# Editing a minibinder against a Rhodobacterales NUDIX domain protein

The target was a NUDIX domain protein from Rhodobacterales, and the binder a 92-residue minibinder. All structures and outcomes here were computed, and none was confirmed by experiment.

Target sequence: MEFSGAKLALFIGDDLLVVQRDDKAEIPYPGHWDLMGGGREGEEKPEDCALREAWEEVGLKIPEGDICWSRSYSRPRGLVWFFVTRQPPELVKQIKLGDEGQCWSLMAPEDYCGHELAVPHLAQRLQDYLDEAGTA

Starting design: GRSRGRRRRRLSRSERYELQQEFLELARQLRELLAPPGMSKEEFVERMRELYRAVSAAFAAAGYDPEFRAERREVDELLDALVDQNERFIIQ

In silico complex, binder last:
């Protein structure tokens, strides 16, 4: 089964790294808080897609071995993947926002899941992780 | 370690009823927009801008409570189909 994109819930310490989408009327979810990730490029596998996007968007190189949770979800256009990684708090000093997005923030995962401007399906998938991990 | 999460307060009966009605109305509006083309790109984009916010607010209010699982799924699927339709207008 082919996948079309991947997202990465990237924790720095206890908080989730989020990036605010541009507030353009013509794009989906303008001004919403997004996670690292995007569409598949070439023949890359899902993990490489998510990790490539993290490098491009916030300048963080995350080893594939640091992915601690993964799940695929079926959408009309194909599979999408949702990955989680947990990184030490000092990684915050390495963040370099790329050309896309307005800004970044660190947000408690429960605050993201209840945030009125969180992308709804991403908040739902993050909640799936939190429920399965049993730490929230 | 101490939990950092905050539990959302439980909704009252009237709040649950009103949220249920909001999900029904959102689904109705989303289905209306899936109808064959008869509106301009500008009209579609404006309607979608308002709906993104309304949907995300409703999801936040539901707190991902199992009682709203079917409503969230329906709205998410409708919105996903409309996002694809919106990209078609933009790409073309």

The binder sat on the target mainly through two helices. On helix 2, Y52 lay against target P28, Y29 and P30, while S56, F59 and A60 met the region around target E116 and P120. On helix 3, D76, D80 and D84 formed salt bridges to target R75 or R77. Each round edited the template, meaning the best design so far, and was compared with it.

## Round 1: F59Y+Y64P+D80E

Binder F59 touched target P120, loop residue Y64 touched target C113, Q124 and Q127, and D80 paired with target R75 and R77. The edits probably left the binder holding the target far less tightly. No reliable pose emerged, so no single edit could be blamed.

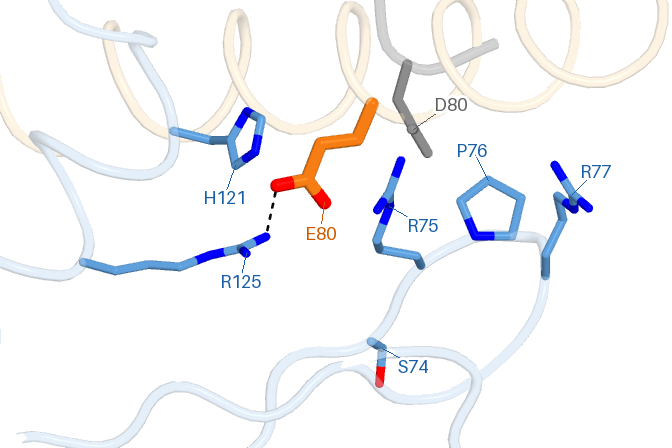
D80E near target R75, R77 and R125, with the old side chain gray, the new one orange and target residues blue. The close-ups each come from a single predicted structure, whose polar contacts are dashed; the text goes by what most predictions agree on, which may be fewer bonds.

## Round 2: Y64W

Binder Y64, between helices 2 and 3, rested on target C113, Q124 and Q127. The tryptophan variant was a worse predicted binder than the template. W64 kept C113 and Q127 but lost Q124, perhaps because the larger ring fitted awkwardly.

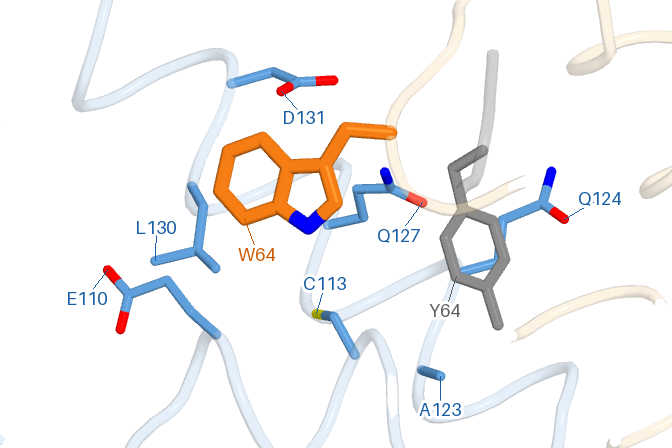
Y64W near target C113, Q124 and Q127.

## Round 3: R6D+Y52V+E87V

Binder R6 paired with target D111, Y52 covered target P28 to P30, and E87 grazed target P28. Modelled binding came out far weaker, with no dependable pose. Reversing a paired charge or removing a ring that stacked on prolines could each have been costly.

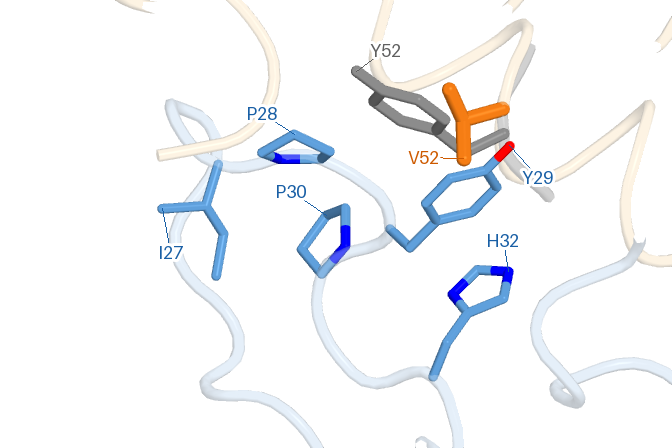
Y52V near target P28, Y29 and P30.

## Round 4: Y52L+L79H+I90L

Binder Y52, L79 and I90 all met one target loop, at P28 to P30, Y29 and E26 respectively. The computed outcome was strongly negative, and the binder could not be placed reliably. Losing the ring at 52 was again a suspect, as was putting polar histidine at a hydrophobic contact.

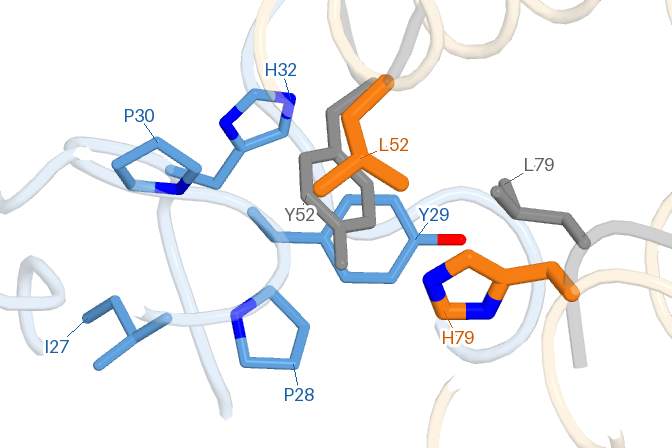
Y52L and L79H near target P28, Y29 and P30.

## Round 5: S56E

Binder S56 hydrogen-bonded to target H32 and the E116 backbone, and touched target P120. The edit was predicted to destabilize the complex greatly. No trustworthy pose remained, plausibly because a long, charged side chain could not fit this snug polar site.

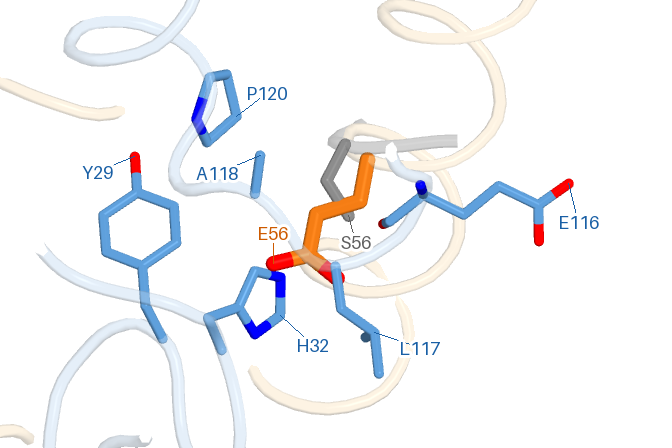
S56E near target H32, E116 and P120.

## Round 6: Y64P

The ring of binder Y64 lay across target C113, Q124 and Q127. Proline probably made the binder hold the target far more tightly, and this design became the template.

P64 touched only Q127, but the pose shifted. At the binder's tail, I90 gained target P28, and I91 lay against target E26 with a hydrogen bond between their backbones. Removing the ring or stiffening the loop may have let the whole binder settle better. The same edit had featured in round 1, so a poor combination need not condemn each member.

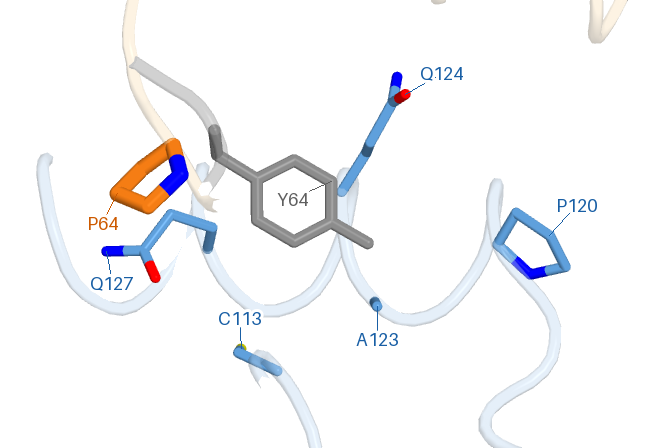
Y64P near target C113, Q124 and Q127.

## Round 7: V45L+R72L+V83E

Binder V45 touched target A25, R72 hydrogen-bonded to target Q124, and V83 rested on target P28. The variant was a worse predicted binder than the template. L45 also reached target E26, but L72 lost the hydrogen bond and E83 set a charge against proline. Either of those last two changes might explain the decline.

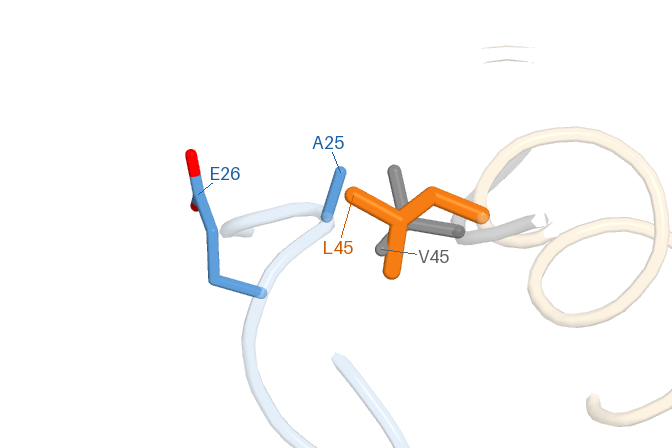
V45L near target A25 and E26.

## Round 8: A57N+A60D+D80I

Binder A57 brushed target E116, A60 sat against target G114 and E116, and D80 paired with target R75. Predicted binding came out much weaker, without a credible pose. D60 may have repelled E116, and isoleucine at 80 could not form a salt bridge.

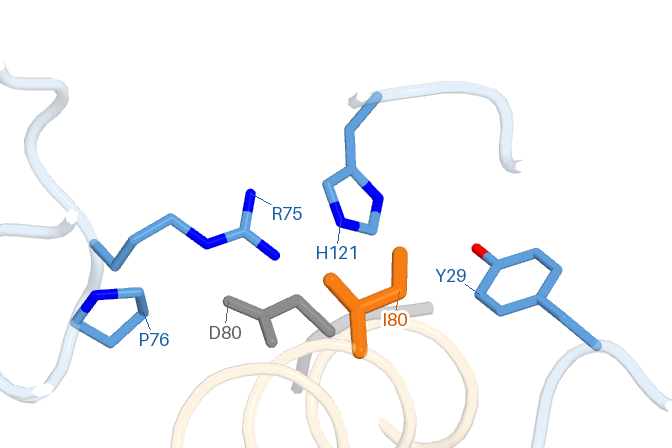
D80I near target R75 and P76.

## Round 9: S3R+F59Y+N86Q

Binder S3 and N86 had no lasting target contacts, while F59 touched target P120 and Q124. The computed outcome was negative. Q86 hydrogen-bonded to the backbone of target A25, E26 and I27, but the pose moved, and binder S56, R72 and D76 lost hydrogen bonds to target E116, Q124 and H121. The losses may have outweighed the gains.

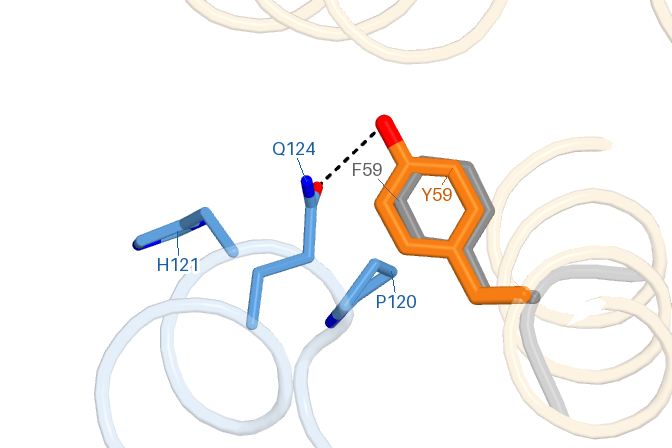
F59Y near target P120 and Q124.

## Round 10: S56A+F59Y+V83E

Binder S56 bonded to target H32 and E116, F59 met target P120 and Q124, and V83 met target P28. The edits were predicted to destabilize the complex severely, and no convincing pose formed. Alanine lacks serine's hydroxyl, a plausible cause, though it was not tested alone.

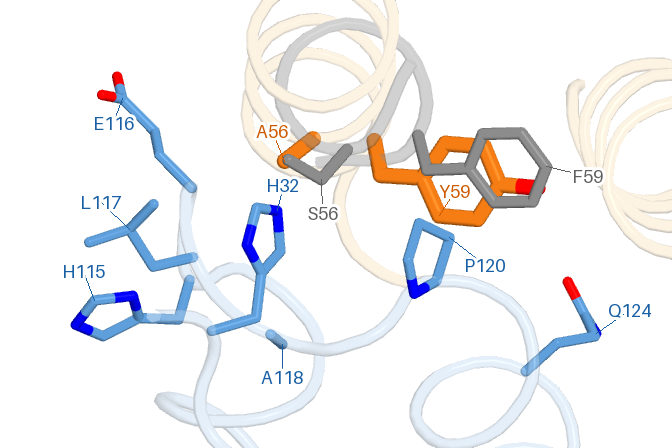
S56A and F59Y near target H32, E116 and P120.

## Round 11: R49S

Binder R49, on helix 2, formed a salt bridge with target D23. Serine probably loosened the binder's hold. S49 only skimmed target P30, and binder D76 lost its hydrogen bond to target H121. Reaching D23 seemed to require a long, positive side chain.

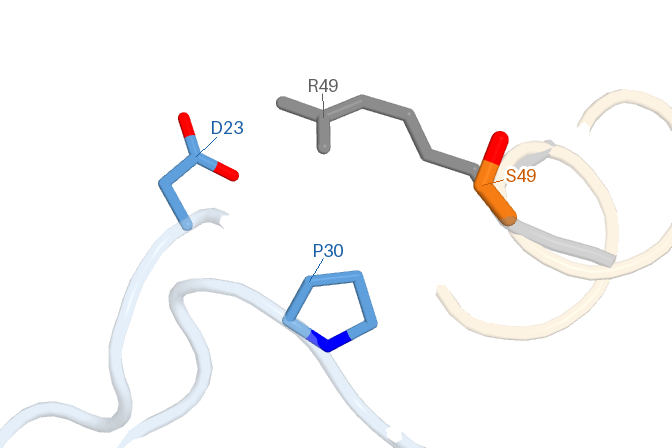
R49S near target D23 and P30.

## Round 12: I91A

Binder I91 lay against target E26, their backbones hydrogen-bonded. The alanine variant was a far worse predicted binder. A91 made no lasting contact, binder I90 left target P28, and the D76 bond to target H121 vanished. Alanine has the same backbone, so the isoleucine side chain had probably held the tail in position.

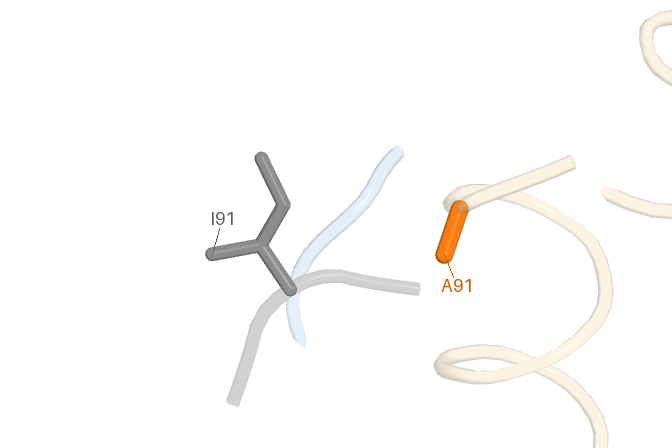
I91A, with no target residue close enough to draw.

## Round 13: R49N+F59Y+I91R

Binder R49 paired with target D23, F59 touched target P120 and Q124, and I91 held target E26. Modelled binding came out far weaker, with no reliable pose. This fitted rounds 11 and 12, since both R49 and I91 were gone.

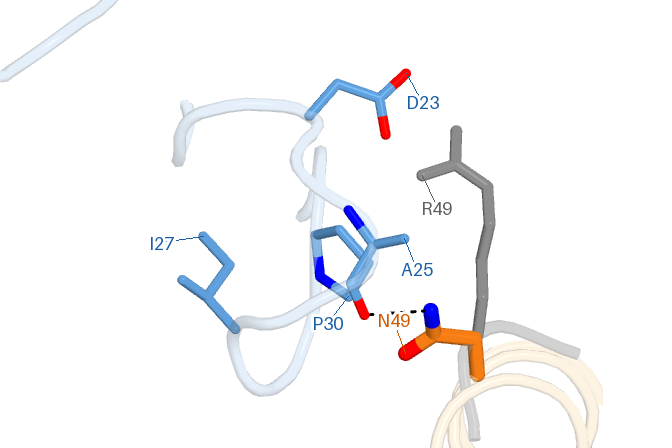
R49N near target D23 and P30.

## Round 14: R4E+R53K+F59Y

Binder R4 had no stable contact, R53 grazed target H32, E116 and L117, and F59 touched target P120 and Q124. The computed outcome was strongly negative. K53 grazed only H32, Y59 lost Q124, and binder S56 lost its bond to E116. These modest changes did not explain so large a drop.

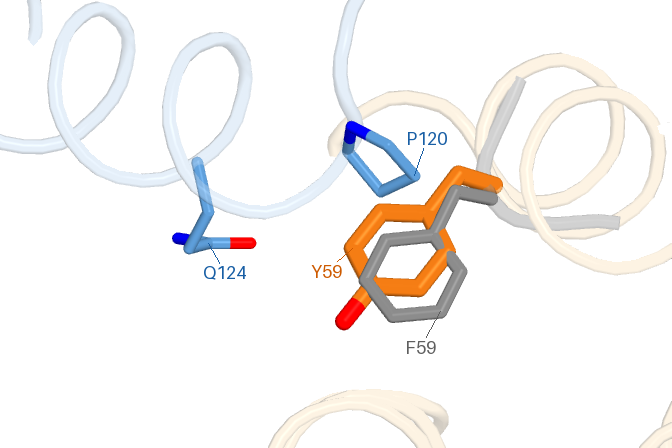
F59Y near target P120 and Q124.

## Round 15: R4K

Binder R4, in the N-terminal loop, had no lasting hold on the target. The edit left the predicted complex about as stable, and the template stayed. K4 kept the charge and likewise made no regular contact.

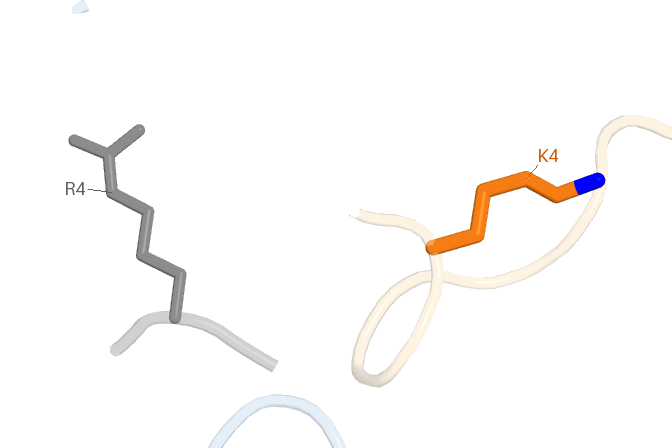
R4K, with no target residue close enough to draw.

## Round 16: V45L+D76I+D80E

Binder V45 touched target A25, D76 and D80 both paired with target R75, and D76 also hydrogen-bonded to target H121. The edits probably tightened binding, and all three entered the template.

L45 added target E26, I76 nestled against target P120, H121 and Q124, and the longer E80 bridged target R75 and R125. Binder R69 and D84 gained salt bridges to target D128 and R75, while S56 switched its backbone partner from target E116 to A118. Nonpolar packing beside well-placed charges plausibly helped, but no edit could be credited alone.

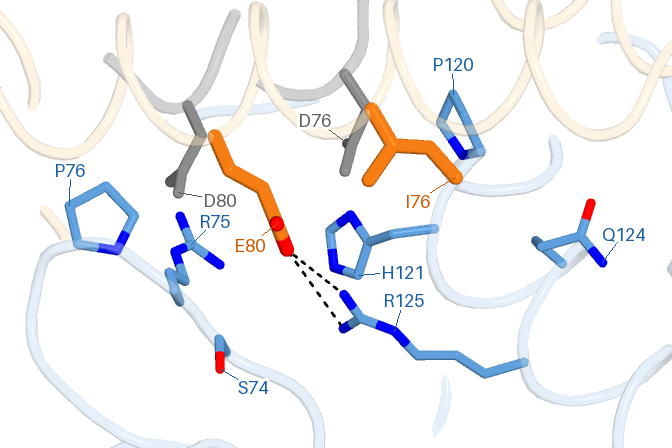
D76I and D80E near target R75, P120, H121 and R125.

## Round 17: F59Y

Binder F59 now rested only on target P120. The tyrosine variant was about as good a predicted binder as the template, which was kept. Y59 added target A123 and hydrogen bonds to target Q124, but binder R69 and D84 lost salt bridges to target D128 and R77. The changes may have cancelled, and tyrosine was tolerated, at least on this template.

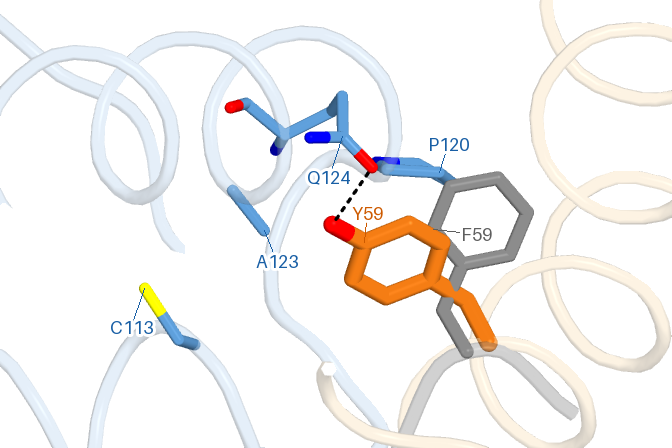
F59Y near target P120, A123 and Q124.

## Round 18: R49A+A57I+R72F

Binder R49 paired with target D23, A57 brushed target E116, and R72 hydrogen-bonded to target Q124. Predicted binding came out weaker. I57 touched E116 and F72 touched target P120 and Q124, but binder I76 lost those two residues and L79 left target Y29. The new packing apparently did not repay these losses and the missing polar bonds at 49 and 72.

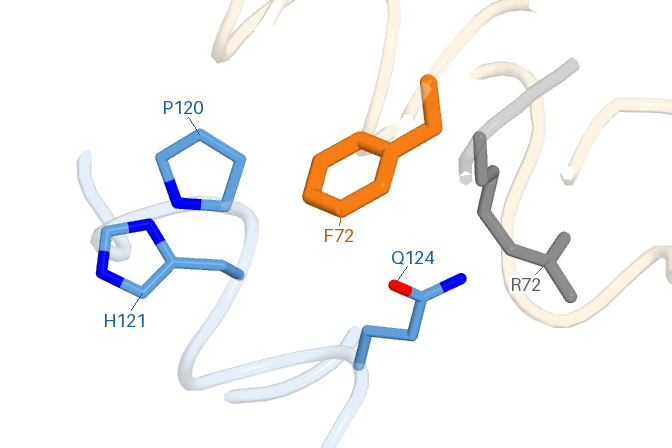
R72F near target P120 and Q124.

## Round 19: F59M+I76L+V83L

Binder F59 met target P120, I76 met target P120, H121 and Q124, and V83 met target P28. The computed outcome was strongly negative. Most contacts survived and L83 added target Y29, though L76 lost Q124 and binder R69 lost target D128. Side-chain shape may have mattered, but the contacts did not account for the size of the fall.

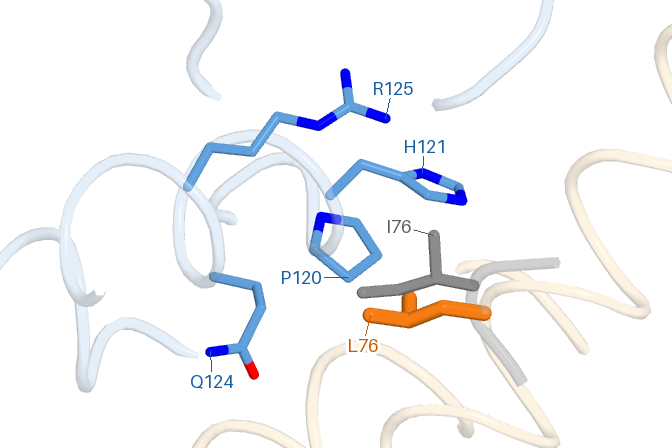
I76L near target P120, H121 and Q124.

## The final design

The best design came from round 16. It carried V45L+Y64P+D76I+D80E and was predicted to bind far better than the start, with a confidently modelled interface.

Final sequence: GRSRGRRRRRLSRSERYELQQEFLELARQLRELLAPPGMSKEEFLERMRELYRAVSAAFAAAGPDPEFRAERREVIELLEALVDQNERFIIQ

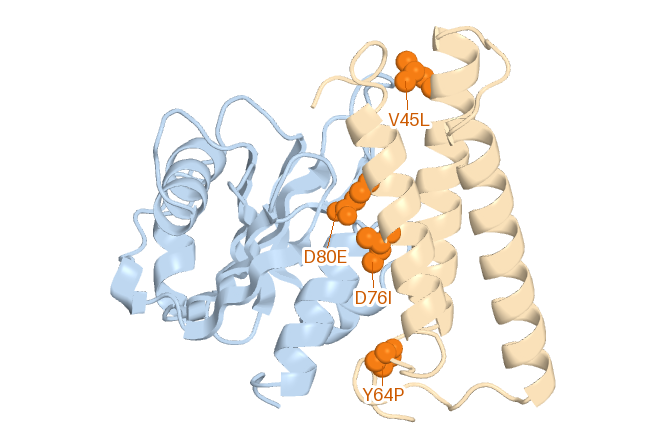
The final complex, with the target pale blue, the binder pale orange and the changed side chains as orange spheres.

## What this target wants

The predictions favored nonpolar cover for two target patches. Binder Y52, L79, V83 and I90 covered target P28 to P30, while binder F59 and I76 covered target P120, with tyrosine also tolerated at 59. Single edits gave the firmest guidance: small, polar serine at 56 beside target H32, arginine at 49 for target D23, proline at 64, and isoleucine at 91 against target E26.

Combined edits suggested, less surely, leucine at 45, arginine at 72 for target Q124, and acids at 80 and 84 facing target R75, R77 and R125. The predictions argued against large rings at 64, glutamate at 56 and shortening 49 or 91. Replacing Y52 or placing acids at 60 or 83 also fared poorly, though only ever alongside other edits.